# Nanobody substitutions against ribosomal protein L7/L12

The target is ribosomal protein L7/L12 from Kitasatospora, possibly a single domain of it.

Target sequence: MTTYLTLVCDDIPYDVFLLDVGPSPLEVAKRFRTMTSVGLWRAKQTVTGAPPVLLFAGIEEDAARRHAEDLRAAGASVTAEPWTPGRPA

Starting nanobody, numbered sequentially along the chain: DVQLQASGGGSVQAGGSLRLSCVASQNLSNFNALGWYRQVPGSQRERVALILNGEPEYAGSVEGRFTISRDNAKNSIYLQMNNLKPEDSAVYYCRAMSRGDYWGQGTQVTVSS

Structure prediction before any mutation:
């Protein structure tokens, strides 16, 4: 008897890039901290890197949109971009 | 593991033009973001131009004067710099970013009045 694996066909994964931390880097860091398990110092170090900064890699579209909207509310410029494997032969 | 070689810098009078080139050791389609940044001593690198998923974006101070482009066959990224001003003087760095983040060695641009 073969056990069936139920595979959920994932949506196209999204990457979230921080393009500009904006005028309130600590507020952006606090929001990024709540989206991850990192400490505040590491979150601040991440969001103050040279833009663009990769904040999230390969997450679901709805999560990417929610994170981007939340970071924008803190004054950041953020883009959520679909990731598609484009491999040249 | 990814190498970027920047070139094309030099000295030019204000109003002049330069074209910067950056050759990558891998296909450019391996990267989500390709860009040019510049730095003057004592300051942080500032983004000048970025291609993200094929869409170019520019810093406001260079919009209308600079054009970023790519040639996938040559694994090369370019920055065409027109109507140069003394405040454009800096070391220019190319960058290629995916989940990895790679920088060129820099090329000096000097614009004299």
């Amino acid at each position: 008897m073969t056990t069936y694996l139920t595979l959920v066909c994932d949506d196209i994964p999204y990457d979230v890039f921080l393009l500009d931390v904006g005028p309130s880097p600590l507020e952006v860091a606090k929001r990024f901290r709540t989206m991850t398990s990192v400490g505040l110092w590491r979150a601040k170090q991440t969001v103050t890197g040279a833009p663009p900064v990769l904040l999230f890699a390969g997450i679901e579209e709805d999560a990417a949109r929610r994170h981007a909207e939340d970071l924008r509310a803190a004054g950041a410029s953020v883009t959520a971009e679909p990731w598609t494997p484009g491999r040249p032969a | 593991d990814v190498q970027l070689q920047a070139s094309g810098g030099g000295s030019v009078q204000a109003g002049g033009s330069l074209r910067l080139s950056c050759v990558a050791s891998q296909n450019l389609s391996n990267f989500n973001a390709l860009g040019w940044y510049r730095q003057v001593p004592g300051s942080q690198r500032e983004r000048v131009a970025l291609i993200l998923n094929g869409e170019p974006e520019y810093a406001g101070s260079v919009e209308g004067r600079f054009t970023i482009s790519r040639d996938n066959a040559k694994n090369s990224i370019y920055l065409q710099m027109n109507n140069l001003k003394p405040e454009d003087s800096a070391v220019y760095y190319c960058r290629a970013m995916s989940r990895g983040d790679y920088w060129g060695q820099g090329t000096q641009v000097t614009v004299s009045s």

None of these binders was made or tested, so all structures and binding effects are computed predictions.

## Met97Phe

Binder Met97, in CDR3, rests against the target's Phe17, Pro52, Val53 and Leu54. What does an aromatic ring do here?

Result: Predicted binding is essentially unchanged, and the starting design remains the running best. Phenylalanine reaches the same residues, suggesting that this nonpolar patch accepts either hydrophobic side chain.

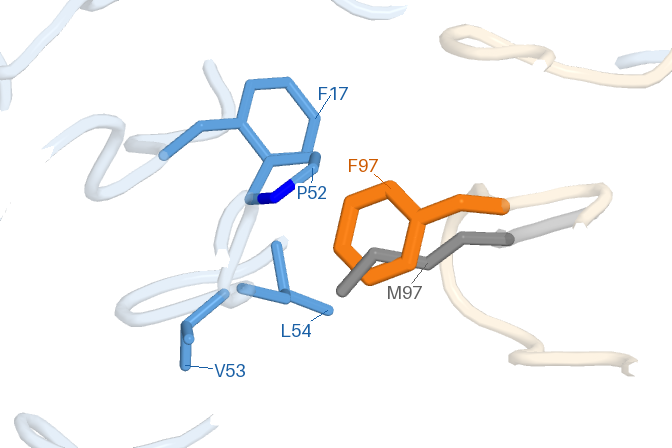
Met97Phe beside target Phe17, Pro52, Val53 and Leu54, with the old side chain gray, the new one orange and target residues blue. Each close-up shows one of several predicted models, with close polar atoms joined by dashes; the description keeps to bonds found in a majority of the models.

## Asn53Thr

In CDR2, Asn53 hydrogen-bonds to target Glu81. How does threonine compare?

Result: The modelled interaction gets weaker, and Asn53 stays. The mutant cannot be placed reliably on the target. Threonine's shorter, branched side chain may fail to reach the carboxylate as the amide does.

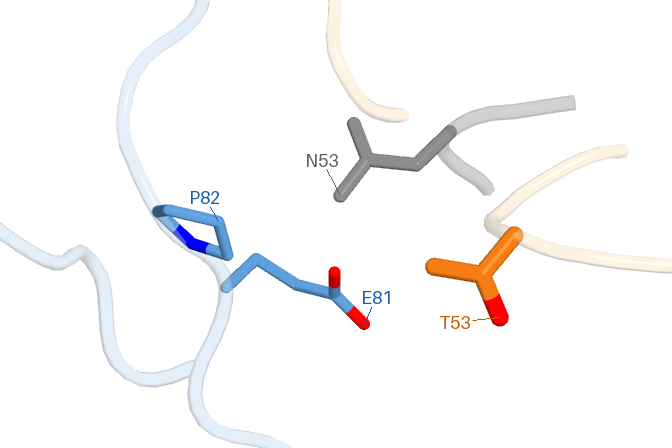
Asn53Thr with target Glu81 and Pro82.

## Leu52Tyr/Arg95Val

Leu52 in CDR2 touches target Phe17, while Arg95 in CDR3 hydrogen-bonds to the backbone of target Ala50, Pro51 and Pro52. What happens when both change?

Result: This mutant is a poorer predicted binder and is set aside. Its binding position is uncertain. Valine cannot supply arginine's hydrogen bonds, and tyrosine may crowd its neighbours, but either substitution could be responsible.

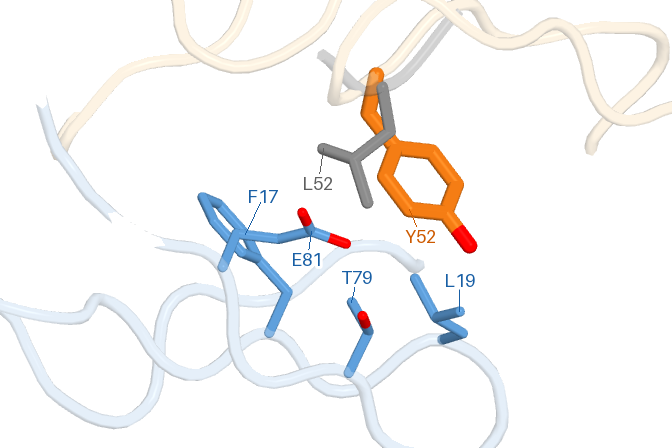
Leu52Tyr overlaid on the earlier pose, with target Phe17, Leu19, Thr79 and Glu81.

## Arg99Leu

Arg99 in CDR3 forms a salt bridge with target Asp15 and lies against target Leu54 and Ala57. What follows from removing its charge?

Result: Expected affinity stays about level, so Arg99 is retained. Leu99 touches target Trp83 and bonds to Asp15 through its backbone. Binder Asn30, Asn32 and Ala33 gain contacts while Arg95 and Met97 lose some, so the rearrangement may offset the missing salt bridge.

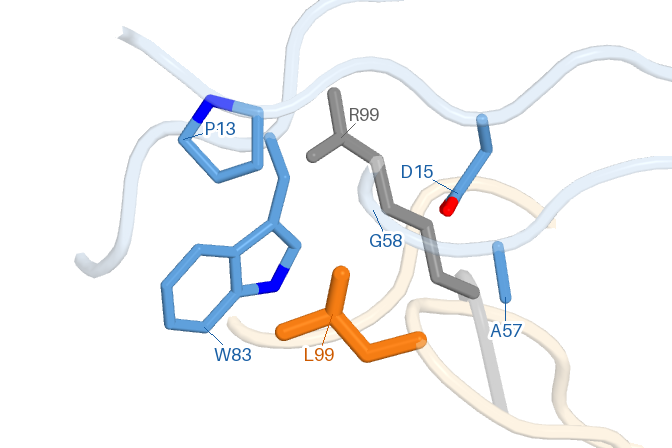
Arg99Leu with the old binder overlaid on the new pose, near target Asp15, Ala57 and Trp83.

## Asn27Glu

Asn27 in CDR1 has no lasting contact with the target. Does a negative charge here matter?

Result: The predicted effect is neutral, and the starting design still stands. The binder shifts its position, but Glu27 finds no steady partner either, which probably explains the indifference.

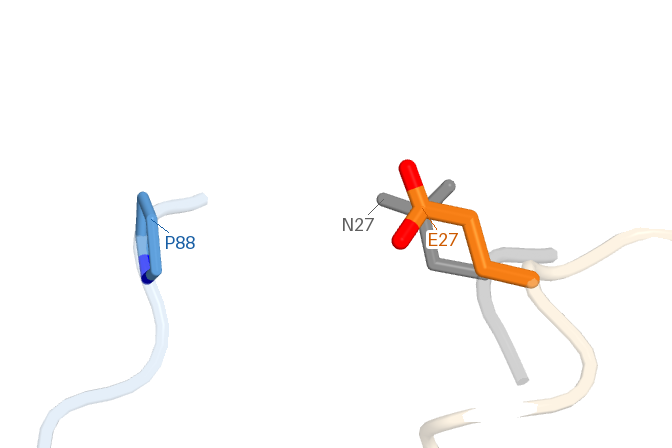
Asn27Glu with target Pro88.

## Tyr58Lys/Tyr102Phe

Neither Tyr58 in CDR2 nor Tyr102 in CDR3 consistently touches the target. What comes of replacing them together?

Result: The mutant is predicted to bind more tightly and becomes the running best. Lys58 makes no steady contact, but Phe102 meets Pro88 in the target's C-terminal loop, as do binder Val2, Asn30 and Phe31. Enclosing the nonpolar proline ring is a plausible source of the gain, although neither substitution is tested alone.

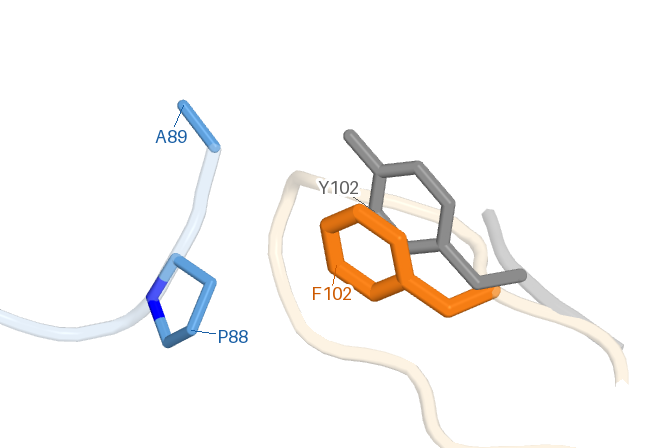
Tyr102Phe with target Pro88 and Ala89.

## Asn30Leu

Asn30 in CDR1 now lies against target Pro88. How does a nonpolar side chain of similar size fare?

Result: The modelled interaction gets stronger, and Leu30 joins the running best. It keeps the Pro88 contact and adds a hydrogen bond from its backbone to target Arg87. Leucine probably suits the proline's hydrocarbon ring better than a polar amide does.

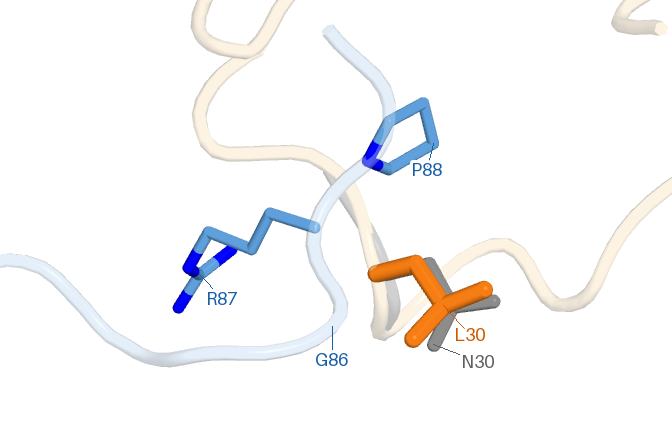
Asn30Leu with target Gly86, Arg87 and Pro88.

## Ser98Arg

Ser98 in CDR3 touches target Pro88 and hydrogen-bonds to its backbone. What if this residue becomes long and positively charged?

Result: The substitution is expected to reduce affinity sharply, so serine stays. No dependable binding pose emerges. Arginine may be too large for a place where a small hydroxyl group sits close to the target's main chain.

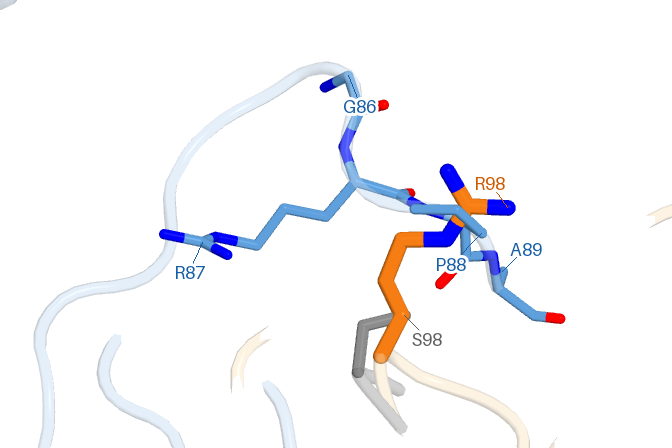
Ser98Arg overlaid on the earlier pose, with target residues Gly86 to Ala89.

## Leu30Tyr/Ser98Phe

Binder Leu30 and Ser98 both touch target Pro88, and they hydrogen-bond to target Arg87 and Pro88 respectively. How do aromatic residues perform at these positions?

Result: The predicted effect is strongly negative, and the pair is dropped. The model cannot settle on a bound arrangement. Crowding at position 98 would agree with the arginine mutant, though Tyr30 may contribute too.

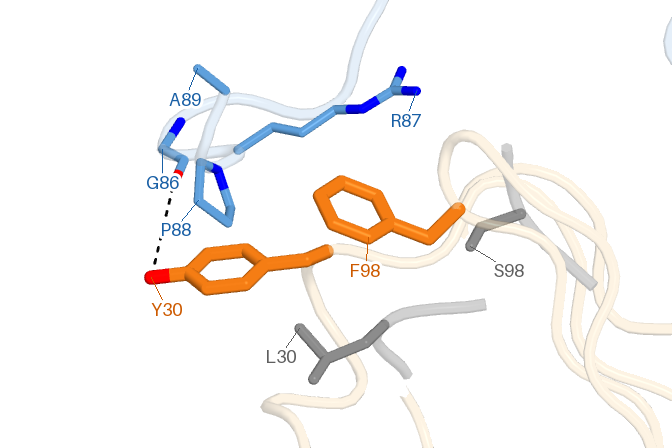
Leu30Tyr/Ser98Phe with target residues Gly86 to Ala89.

## Glu57Tyr

Binder Glu57, in CDR2, has no regular partner on the target. What does exchanging its carboxylate for a phenol do?

Result: This substitution is expected to enhance affinity and enters the running best. Tyr57 leans on target Leu19 and hydrogen-bonds to target Asp20, which also gains a salt bridge with framework Arg47. Binder Asn32, Tyr37 and Ser98 give up some packing. Tyrosine seems to match this strand well, offering a ring to the leucine and a hydroxyl to the aspartate, which glutamate may have repelled.

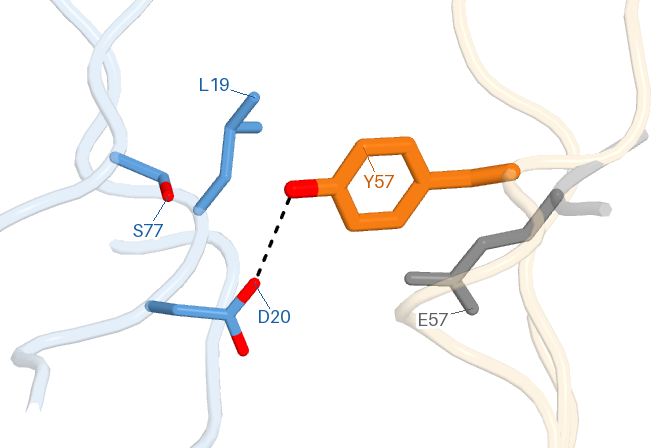
Glu57Tyr with target Leu19, Asp20 and Ser77.

## Leu30Tyr/Arg99Tyr

In the running best, Leu30 touches target Pro88. Arg99 pairs with target Asp15 and lies along target Leu54, Ala57 and Trp83. What is the effect of tyrosine at both positions?

Result: The mutant is a far poorer predicted binder and is not kept. The pose moves, with Tyr30 spreading over target Thr84 and Gly86 to Pro88. Tyr99 touches target Trp83 and Arg87 and bonds to Asp15 through its backbone, but the salt bridge is gone. Binder Val2 and Phe31 leave Pro88, and Asn32 loses its bond to target Glu81. The new contacts apparently cannot replace the old.

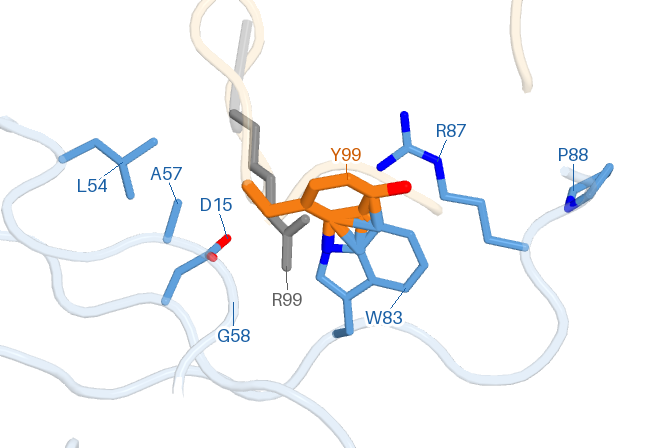
Arg99Tyr with target Asp15, Leu54, Ala57, Trp83, Arg87 and Pro88.

## Arg99Tyr

Here Leu30 stays, and only Arg99, the partner of target Asp15, Leu54, Ala57 and Trp83, changes. How does this tyrosine fare alone?

Result: The modelled interaction again gets much weaker, and Arg99 stays. Tyr99 retains only Trp83, and binder Val2, Leu30 and Phe31 all lose target Pro88, despite some gains elsewhere. This substitution is therefore enough for a large loss without Tyr30. Since leucine was tolerated in the starting design, the cause may include disturbance of the later Pro88 contacts as well as the lost charge.

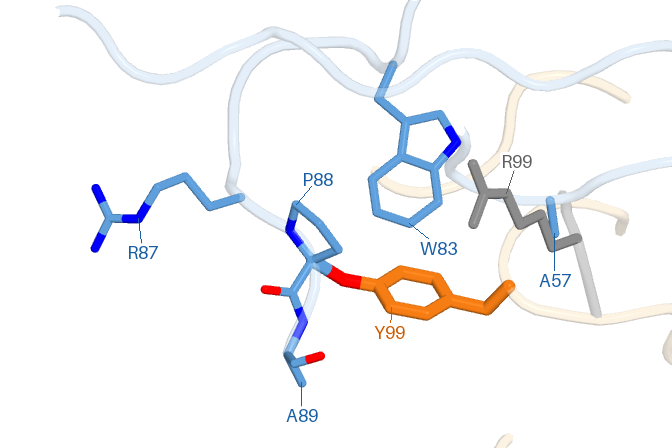
Arg99Tyr with the old binder overlaid on the new pose, near target Ala57, Trp83 and Pro88.

## Gly100Tyr

Gly100 in CDR3 shares a backbone-to-backbone hydrogen bond with target Pro88. What does adding a large side chain do?

Result: The mutant is predicted to bind more weakly, so glycine remains. Tyr100 reaches target Ala89, but the backbone bond disappears, and binder Val2, Phe31 and Ser98 lose their hold on Pro88. Glycine probably lets the chains approach more closely.

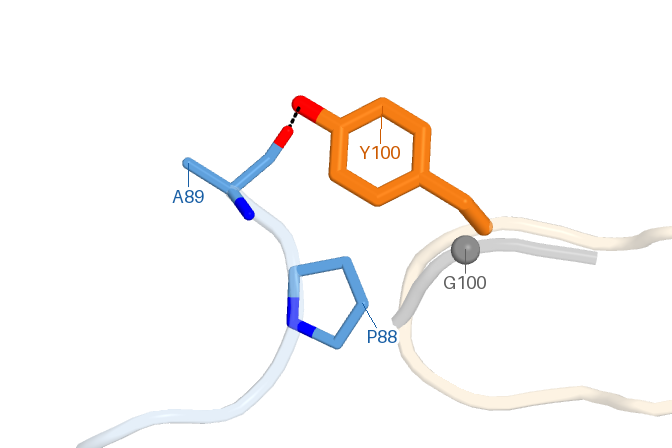
Gly100Tyr with target Pro88 and Ala89.

## Leu52Ile/Gly100Val

Binder Leu52 now touches target Leu19, and Gly100 bonds to the backbone of target Pro88. How do side chains that branch near the backbone behave here?

Result: The predicted effect is negative, leaving the running best unchanged. Ile52 preserves the Leu19 contact, whereas Val100 touches target Pro88 and Ala89 without the backbone bond. That echoes Gly100Tyr and points toward position 100, though Ile52 cannot be cleared.

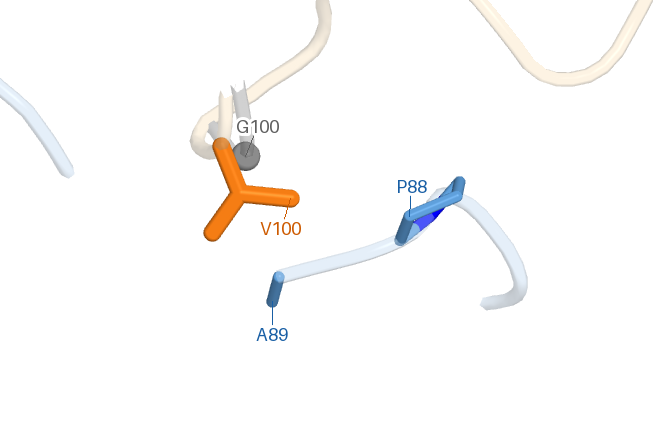
Gly100Val with target Pro88 and Ala89.

## Tyr57His

Binder Tyr57 rests on target Leu19 and hydrogen-bonds to target Asp20. How does a smaller polar ring compare?

Result: Histidine is expected to reduce affinity, and tyrosine is kept. His57 makes no steady contact, and the salt bridge between binder Arg47 and Asp20 also goes. Tyrosine's longer reach and larger nonpolar face both seem to matter.

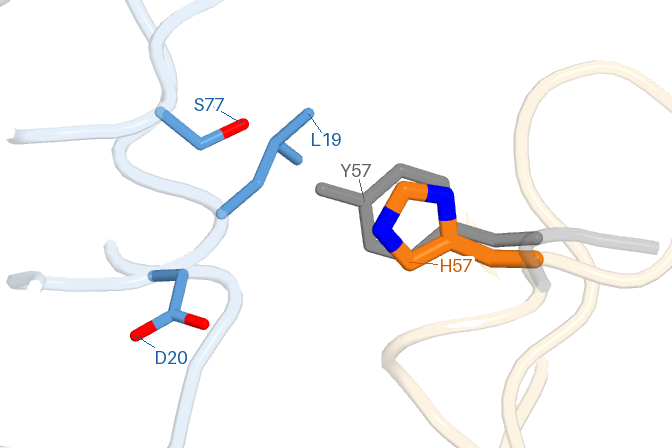
Tyr57His with target Leu19, Asp20 and Ser77.

## Arg99Ile

Arg99 still bridges to target Asp15 and touches target Leu54, Ala57 and Trp83. What happens with a compact hydrophobic replacement?

Result: The mutant is predicted to bind far more weakly and is discarded. Its placement is too uncertain to read contacts from. Isoleucine lacks arginine's charge and reach, but so did leucine in the starting design, so branching or the changed surroundings may explain the difference.

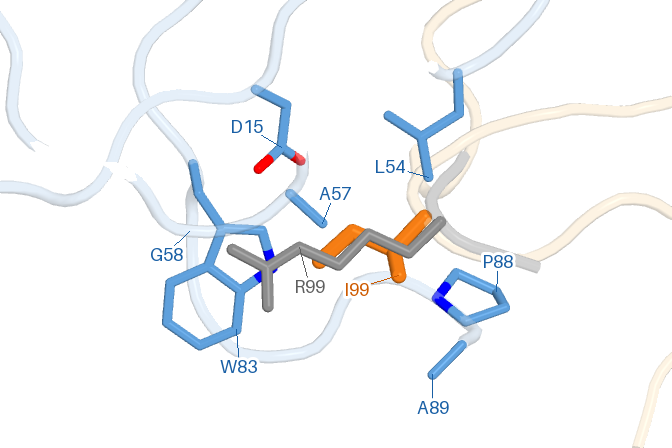
Arg99Ile overlaid on the earlier pose, with target Asp15, Leu54, Ala57 and Trp83.

## Leu50Glu/Ser98Ile

Leu50 in CDR2 sits against target Pro52, and Ser98 hydrogen-bonds to the backbone of target Pro88. What do a charge at the first and a branched hydrocarbon at the second do?

Result: The modelled interaction gets much weaker, and neither substitution is kept. No trustworthy pose is found. Glutamate puts a charge beside a nonpolar ring, while isoleucine adds bulk and removes a hydroxyl. Either could account for the loss.

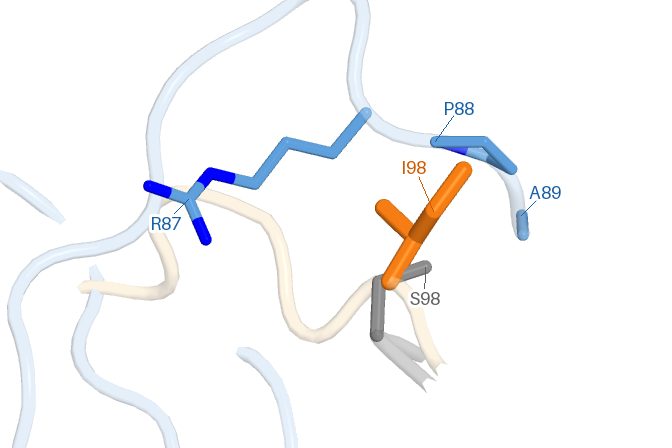
Ser98Ile overlaid on the earlier pose, with target Arg87, Pro88 and Ala89.

## The resulting design

The best design overall carries Asn30Leu/Glu57Tyr/Tyr58Lys/Tyr102Phe. It is a far better predicted binder than the starting nanobody, and its interface is modelled with confidence.

Final sequence: DVQLQASGGGSVQAGGSLRLSCVASQNLSLFNALGWYRQVPGSQRERVALILNGEPYKAGSVEGRFTISRDNAKNSIYLQMNNLKPEDSAVYYCRAMSRGDFWGQGTQVTVSS

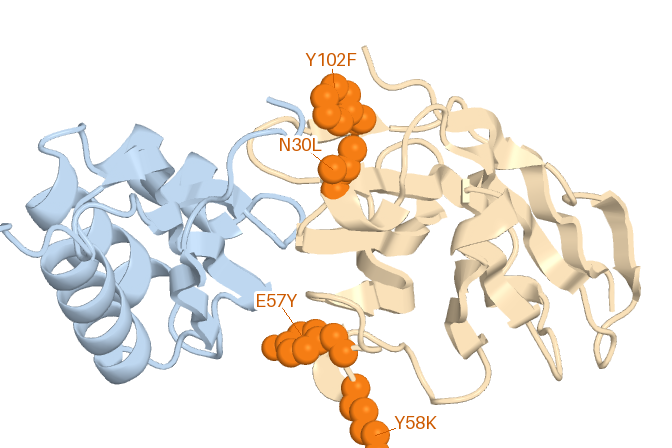
The final complex, with the target pale blue, the binder pale orange and side chains that differ from the start as orange spheres.

## What this target wants from a binder

The predictions favor nonpolar side chains around target Pro88, supplied by binder Val2, Leu30, Phe31 and Phe102, with small Ser98 and Gly100 hydrogen-bonding to its backbone. The target patch of Phe17 and Pro52 to Leu54 also suits a hydrophobic residue, and methionine and phenylalanine do about equally well at binder position 97.

The target's acidic residues call for partners with enough reach: Arg99 for Asp15, Asn53 and Asn32 for Glu81, and Tyr57 with Arg47 for Asp20. Tyr57 also covers target Leu19 alongside binder Leu52. At the target's Ala50 to Pro52 loop, binder Tyr37 and Arg95 bond to the backbone while Leu50 and Trp103 provide nonpolar contact, though none of these is varied alone.

The predictions argue against larger residues at binder positions 98 and 100, threonine at 53, and glutamate or histidine at 57. Once the Pro88 contacts are in place, they also weigh heavily against tyrosine or isoleucine at 99.